# A nanobody against a RidA family protein

The starting design is a nanobody that sits across a helical face of its target, a RidA family protein from Phycisphaerales.

Target sequence: MPHQRQRVLTGTTWEERNGYARAVRVGPFVYVSGTIAADEAGNIHAPESTFLQTMYALDKIEGALEKLGATKRDVVRTRIFVKHIRNQDDAGRAHLEFFGDLMPCCTMLEVSALASPMALVEIEVDAVIAAELPGG

Starting nanobody: QVQLQESGGGLVQAGGSLRLSCAASGTIDNVLYEGWYRQAPGKEREFVATITPGGTTDYADSVKGRFTISRDNAKNTVYLQMNSLKPEDTAVYYCAVRPRPLKGPDYWGQGTQVTVSS

Modelled complex:
Amino acid sequence: MPHQRQRVLTGTTWEERNGYARAVRVGPFVYVSGTIAADEAGNIHAPESTFLQTMYALDKIEGALEKLGATKRDVVRTRIFVKHIRNQDDAGRAHLEFFGDLMPCCTMLEVSALASPMALVEIEVDAVIAAELPGG
Amino acid sequence: QVQLQESGGGLVQAGGSLRLSCAASGTIDNVLYEGWYRQAPGKEREFVATITPGGTTDYADSVKGRFTISRDNAKNTVYLQMNSLKPEDTAVYYCAVRPRPLKGPDYWGQGTQVTVSS
Repeated sequence: MPHQRQRVLTGTTWEERNGYARAVRVGPFVYVSGTIAADEAGNIHAPESTFLQTMYALDKIEGALEKLGATKRDVVRTRIFVKHIRNQDDAGRAHLEFFGDLMPCCTMLEVSALASPMALVEIEVDAVIAAELPGG
Repeated sequence: QVQLQESGGGLVQAGGSLRLSCAASGTIDNVLYEGWYRQAPGKEREFVATITPGGTTDYADSVKGRFTISRDNAKNTVYLQMNSLKPEDTAVYYCAVRPRPLKGPDYWGQGTQVTVSS
């Protein structure tokens, strides 16, 4: 394996306590952990809006991708976990606003709970930096 | 430092209309979305309507179909058209510009009072 494992840490006690990184890169492959719309203080942004929380979470994910040399153009899969399936279209509208014509694969499901009580959505992504693949 | 200036508030009878304006004194970088919030006496501030730089809008359930947010980029101004007003819409309305995560503070206006009489 010619590539080291690169990590993004955001300094949360959860990362250290539970042993995970915000994002990990190995070669051209980049993975971003489940991300909610929490700010630096741990408060949930826009607690009554799935649309705004999805926008916020996707923007945090973009920041993590950029720290590892990827962009949203490199995202191949999103997984969206919503607290209430009735709000799926709000998450979808934010996903469309963020990705536009990029059209990554997407899974969306309802979950019974998220780790933060005010979180309405959690998102994880997989990305591949195509320029870093063998052959091209 | 950029400032937000709301206008257009006032007293109106139920069923009436008002148009709020929010003019920014300059350019704010790294905007995630902007829009309108409101706070009634004794309640927490709540979201009303927002618009993204790409033009996507979002509305609180209580105002859908009655309120419309729009933006005039040339005037650096966001509008809230409020139709079919109800007494429960009575509140101080705040304009806000909210940046991308970790890219700066939120910007808030001073607020404008909207009072809907029954």

Numbering runs sequentially along each chain, without an antibody scheme. The nanobody's CDR1 lies against the target's Leu52, Met55, Tyr56 and Asp59 and reaches a loop at His45. CDR2 meets Phe51, Arg93 and Glu97, while CDR3 covers the stretch from Tyr56 to Glu62. All structures and changes in binding here are predicted, not measured. Each candidate is built on the best design so far, the current lead, and compared with it.

## CDR1 and CDR2 around Phe51 and Leu52

The first candidate has phenylalanine in place of Tyr33 in CDR1 and asparagine in place of Thr52 in CDR2. Predicted binding gets much worse. In the lead, Tyr33 hydrogen-bonds to the target's His45 and rests against His45 and Leu52, while Thr52 touches Phe51 and hydrogen-bonds to Glu97. Phenylalanine lacks the hydroxyl, and asparagine lacks threonine's methyl. No reliable placement emerges, so the blame cannot be divided.

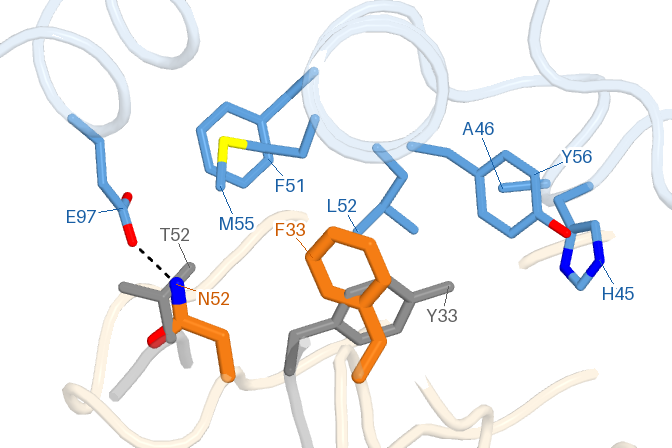
Replacements at 33 (phenylalanine) and 52 (asparagine) near target His45, Phe51 and Glu97, with old side chains gray, new ones orange and target residues blue. The close-ups each come from a single predicted structure, whose polar contacts are dashed; the text counts only contacts that most of the models share.

A CDR2 variant with isoleucine in place of Thr56 and alanine in place of Asp58 is judged far worse in predicted binding. Both original residues lie against the target's Phe51. Thr56 also hydrogen-bonds to Glu97, and Asp58 hydrogen-bonds to Ser49 and forms a salt bridge with Arg93. Losing these polar groups plausibly outweighs relieving Asp58's repulsion from target Asp90, though the candidate's position is too uncertain to tell.

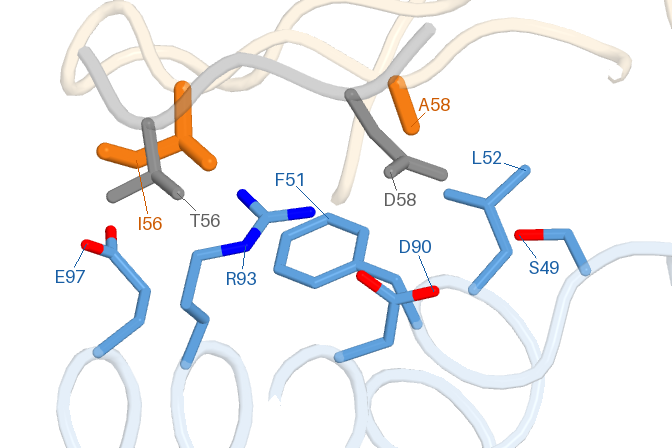
Isoleucine at 56 and alanine at 58 near target Ser49, Phe51, Arg93 and Glu97.

## CDR3 from Glu40 to Glu66

Threonine in place of Leu102 may make the nanobody a weaker binder, by prediction. Leucine leans on Glu40 in a target loop. The shorter threonine finds no lasting contact, and neighboring Pro101 comes away from target Lys60.

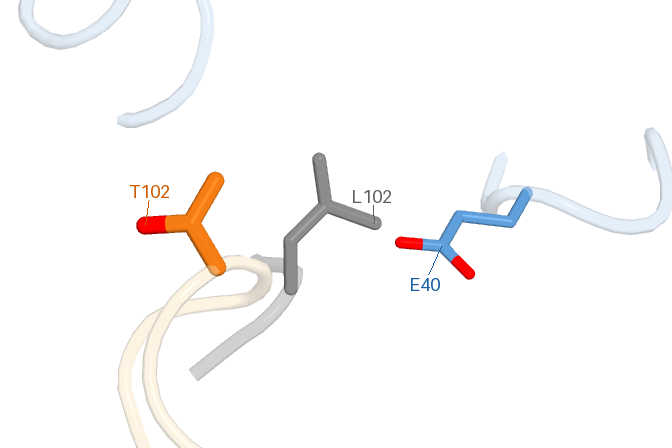
Threonine at 102 with target Glu40.

When it comes to glutamine in place of Arg98, predicted binding gets worse. Both side chains rest on the target's His45. Elsewhere, binder Thr52 gains Met55 and framework Phe47 loses Ser49. These shifts explain little, although giving up a positive charge near an acidic surface may matter.

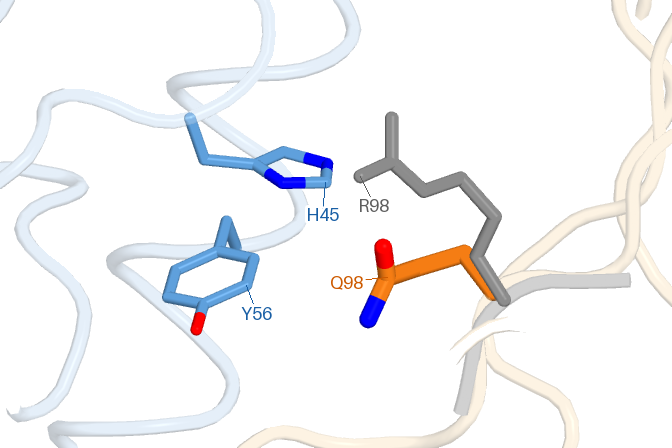
Glutamine at 98 near target His45 and Tyr56.

Set against the current lead, the variant with asparagine in place of Arg100 is judged much worse in computed binding. Arginine lies along the target's Asp59 and forms salt bridges with it and Glu62. Short, neutral asparagine cannot supply that pairing, which probably explains why the model finds no convincing arrangement.

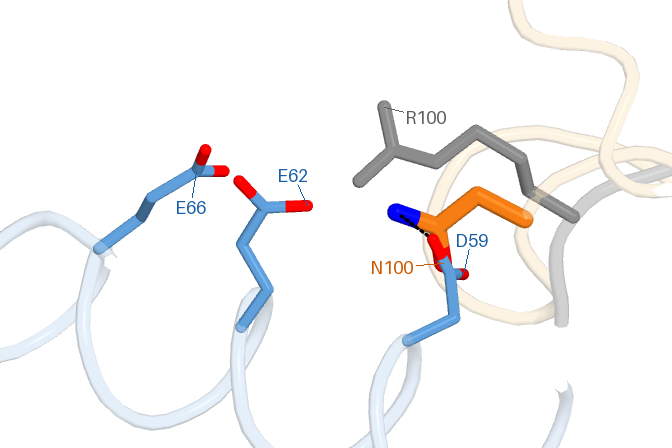
Asparagine at 100 near target Asp59, Glu62 and Glu66.

Asparagine in place of Leu102 is expected to make the nanobody bind more strongly. Like leucine, and unlike threonine, it touches the target's Glu40. Its amide may suit that charged neighbor at a similar reach, but no new hydrogen bond appears to confirm this. This candidate becomes the current lead.

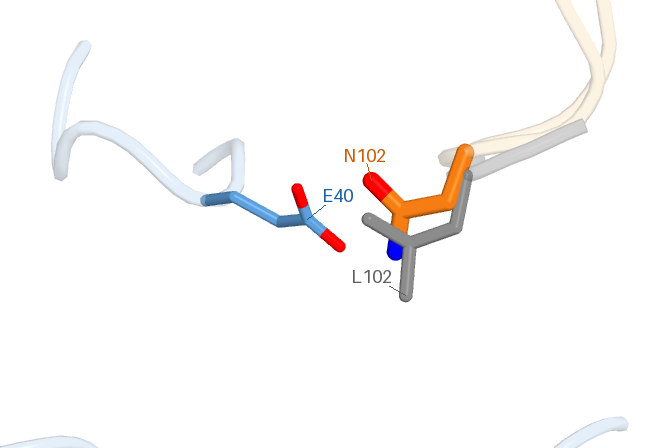
Asparagine at 102 with target Glu40.

With threonine in place of Asp29 in CDR1 and isoleucine in place of Pro101, predicted binding gets worse. Position 29 has no persistent target contact either way. Isoleucine keeps proline's contacts with the target's Tyr56, Asp59 and Lys60 and adds a backbone hydrogen bond to Asp59, plausibly through the NH that proline lacks. Binder Arg100 gains packing against Glu62 and a salt bridge to Glu66, but Leu32 leaves Tyr56 and Asn102 leaves Glu40. This mixed exchange does not clearly explain the decline.

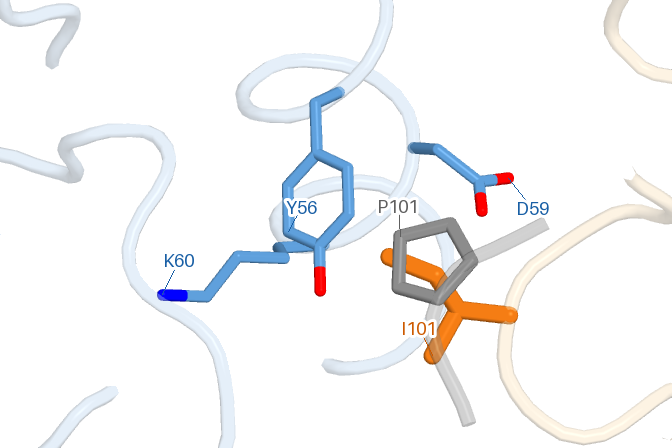
Isoleucine at 101 against target Tyr56, Asp59 and Lys60.

## The His45 loop and the neighboring helices

The variant with phenylalanine in place of Tyr33 and serine in place of Thr57 in CDR2 is judged far worse in predicted binding, and it has no dependable docked position. Thr57 bonds to the target's Arg93 through its backbone, which serine could also do. Suspicion therefore falls on the lost tyrosine hydroxyl, without proof.

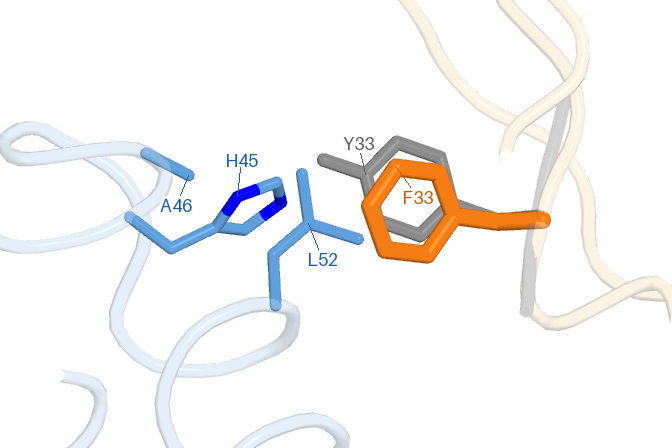
Phenylalanine at 33 near target His45, Ala46 and Leu52.

Arginine in place of Tyr33, together with serine in place of Thr56, is predicted to leave a far weaker binder. Again no trustworthy complex forms. Flexible, charged arginine seems a poor substitute for a ring beside the target's Leu52. Serine keeps a hydroxyl for Glu97 but offers less surface to Phe51. Either could contribute.

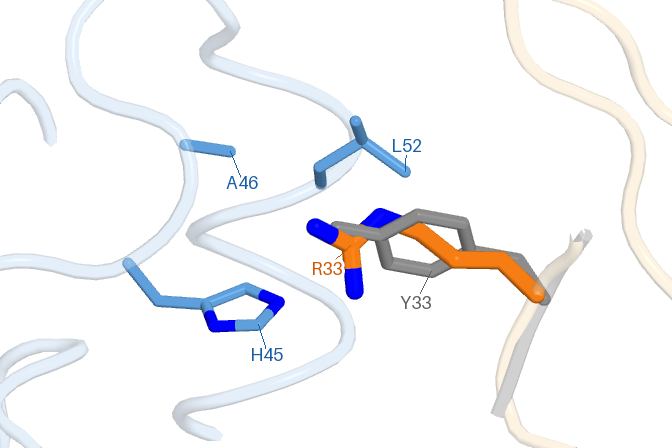
Arginine at 33 near target His45, Ala46 and Leu52.

As for histidine in place of Tyr33 and arginine in place of Pro101, modelled binding gets much worse. Histidine still hydrogen-bonds to the target's His45 and touches Leu52, but no longer lies against His45. Arginine makes a backbone bond to Asp59 while giving up proline's packing on Tyr56, Asp59 and Lys60. Binder Thr50 gains Phe51 and Arg98 gains Tyr56, whereas Leu32 loses Tyr56 and Asn102 loses Glu40. Hydrogen bonds apparently cannot make up for the poorer fit.

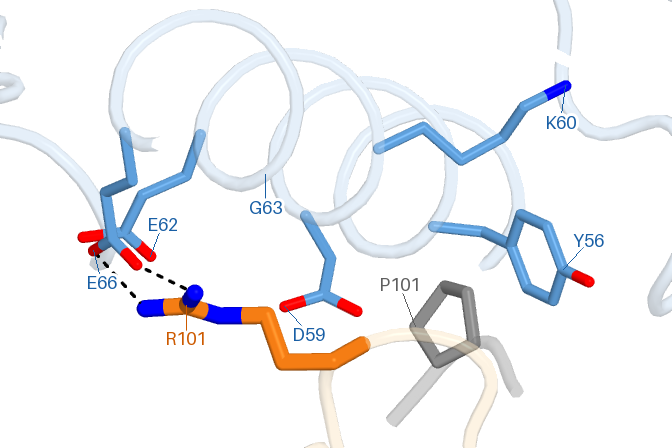
Arginine at 101 near target Tyr56, Asp59, Lys60 and Glu62.

## The CDR3 backbone and flanking positions

A variant with glycine in place of Pro99 and isoleucine in place of Pro101 is judged better in predicted binding. Position 99 stays clear of the target. Isoleucine again covers Tyr56, Asp59 and Lys60 and bonds to Asp59 through its backbone. Binder Lys103 gains a salt bridge with Glu66, although Leu32 loses Met55, Arg98 loses His45 and Asn102 loses Glu40. Since the earlier candidate with Ile101 fared worse, glycine may let the loop settle around it, but neither replacement is tested alone. Both enter the current lead.

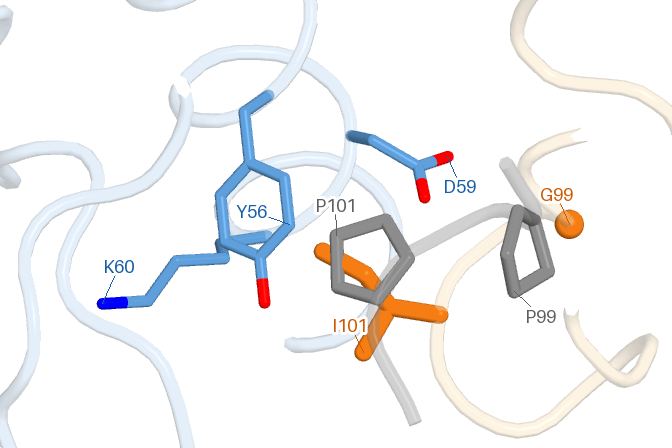
Glycine at 99 and isoleucine at 101 beside target Tyr56, Asp59 and Lys60.

Threonine in place of Asp29 and arginine in place of Pro105 are expected to leave the nanobody about equally potent. Neither position holds a target contact before or after. Framework Glu46 is no longer close to the like-charged target Glu48, with no evident benefit, and the lead stays unchanged.

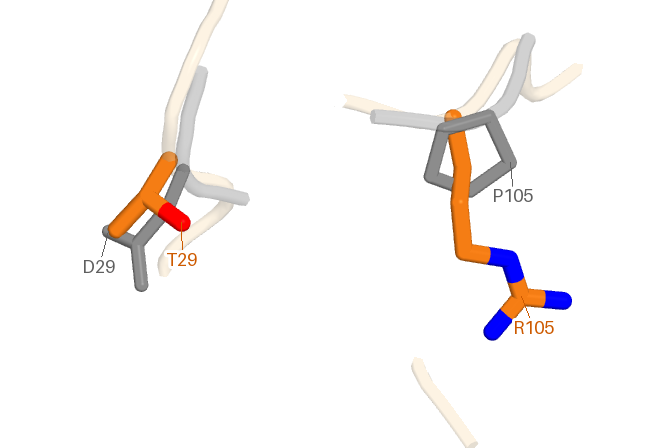
Threonine at 29 and arginine at 105, with no target residue near enough to draw.

## Contacts with Leu52, Arg93 and Asp59

When it comes to phenylalanine in place of Tyr33 alone, predicted binding gets much worse. The ring still touches the target's Leu52, but both the hydrogen bond and the packing with His45 vanish. Only a hydroxyl has been removed, so that group appears to secure the ring against the target loop.

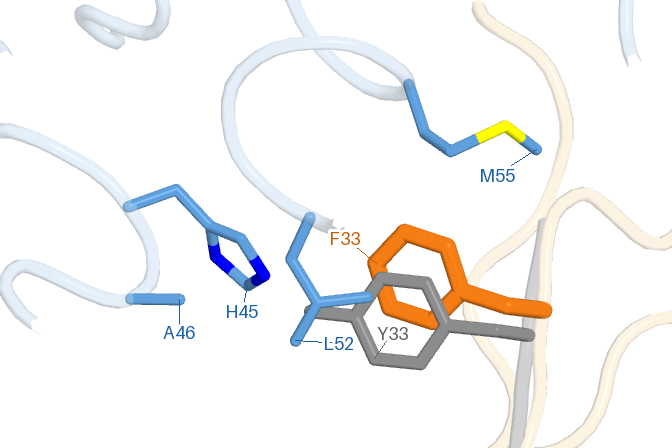
Phenylalanine at 33 near target His45, Leu52 and Met55.

The variant with valine in place of Asp58 and histidine in place of Ile101 is judged worse in computed binding. Valine keeps the target's Phe51 but loses Ser49 and Arg93, along with the repulsion from Asp90. Histidine retains the backbone bond to Asp59 and touches Lys60, yet stops packing against Tyr56 and Asp59. Binder Phe47 and Thr57 also let go of Ser49 and Arg93, respectively. Both sites may share the cost.

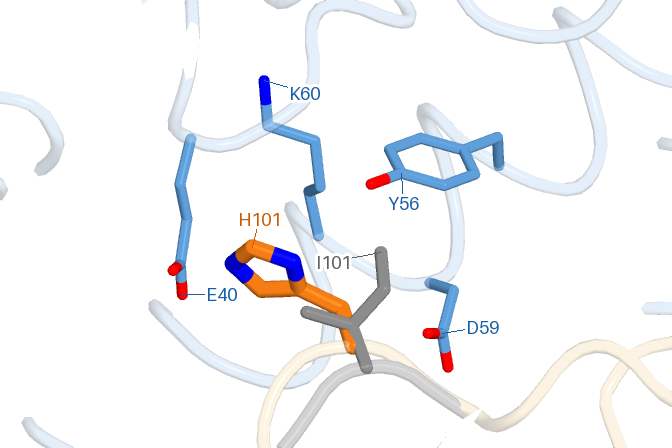
Histidine at 101 near target Tyr56, Asp59 and Lys60.

Isoleucine in place of Tyr33 with histidine in place of Ile101 is predicted to render the nanobody far less potent. Isoleucine touches the target's Leu52 but misses His45. Histidine holds Asp59 while losing Tyr56 and Lys60. Binder Thr50 gains Phe51 and Glu46 moves clear of Glu48, evidently too little compensation.

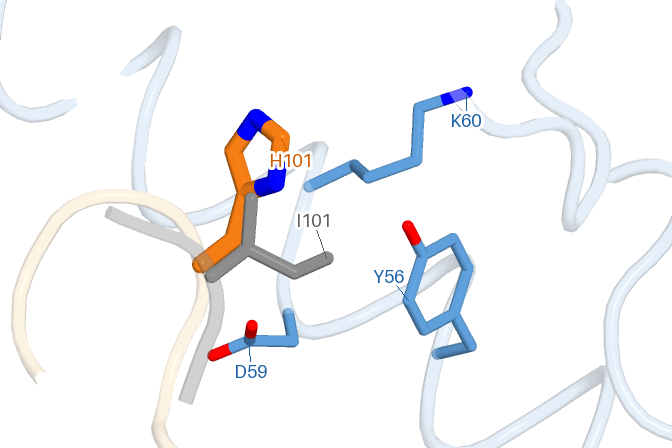
Histidine at 101 beside target Tyr56, Asp59 and Lys60.

## The whole interface

The best design carries Gly99, Ile101 and Asn102, all in CDR3. Its predicted binding is far better than the starting design's, and its interface is modelled with confidence.

Final nanobody: QVQLQESGGGLVQAGGSLRLSCAASGTIDNVLYEGWYRQAPGKEREFVATITPGGTTDYADSVKGRFTISRDNAKNTVYLQMNSLKPEDTAVYYCAVRGRINKGPDYWGQGTQVTVSS

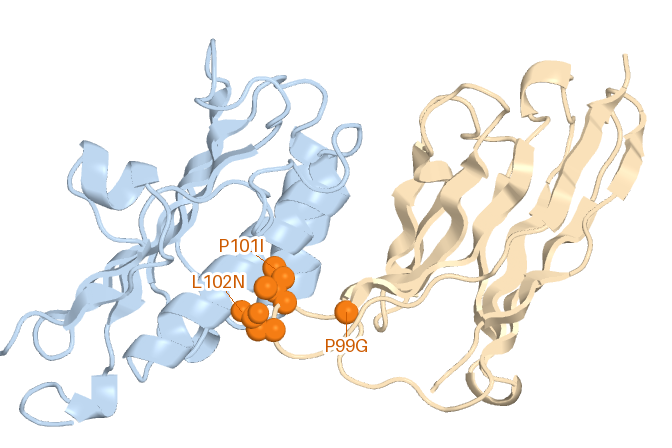
The final complex, with the target pale blue, the nanobody pale orange and the replaced side chains as orange spheres.

The predictions favor tyrosine at binder position 33, with a ring for the target's Leu52 and a hydroxyl for His45. They favor keeping Thr52, Thr56 and Asp58, which surround Phe51 while offering polar partners to Glu97, Ser49 and Arg93, though these are changed only in pairs. The acidic patch of Asp59, Glu62 and Glu66 suits long, positive side chains, here Arg100 and Lys103, and arginine is also preferred to glutamine at 98.

At 101, the favored choice is a hydrophobic side chain spanning the target's Tyr56 to Lys60, with isoleucine paired with glycine at 99. Asparagine is preferred at 102, although its Glu40 contact does not survive in the final design. The predictions argue against replacing Tyr33, neutralizing Arg100, stripping polar groups from CDR2, or trading packing at 101 for a bulky polar side chain.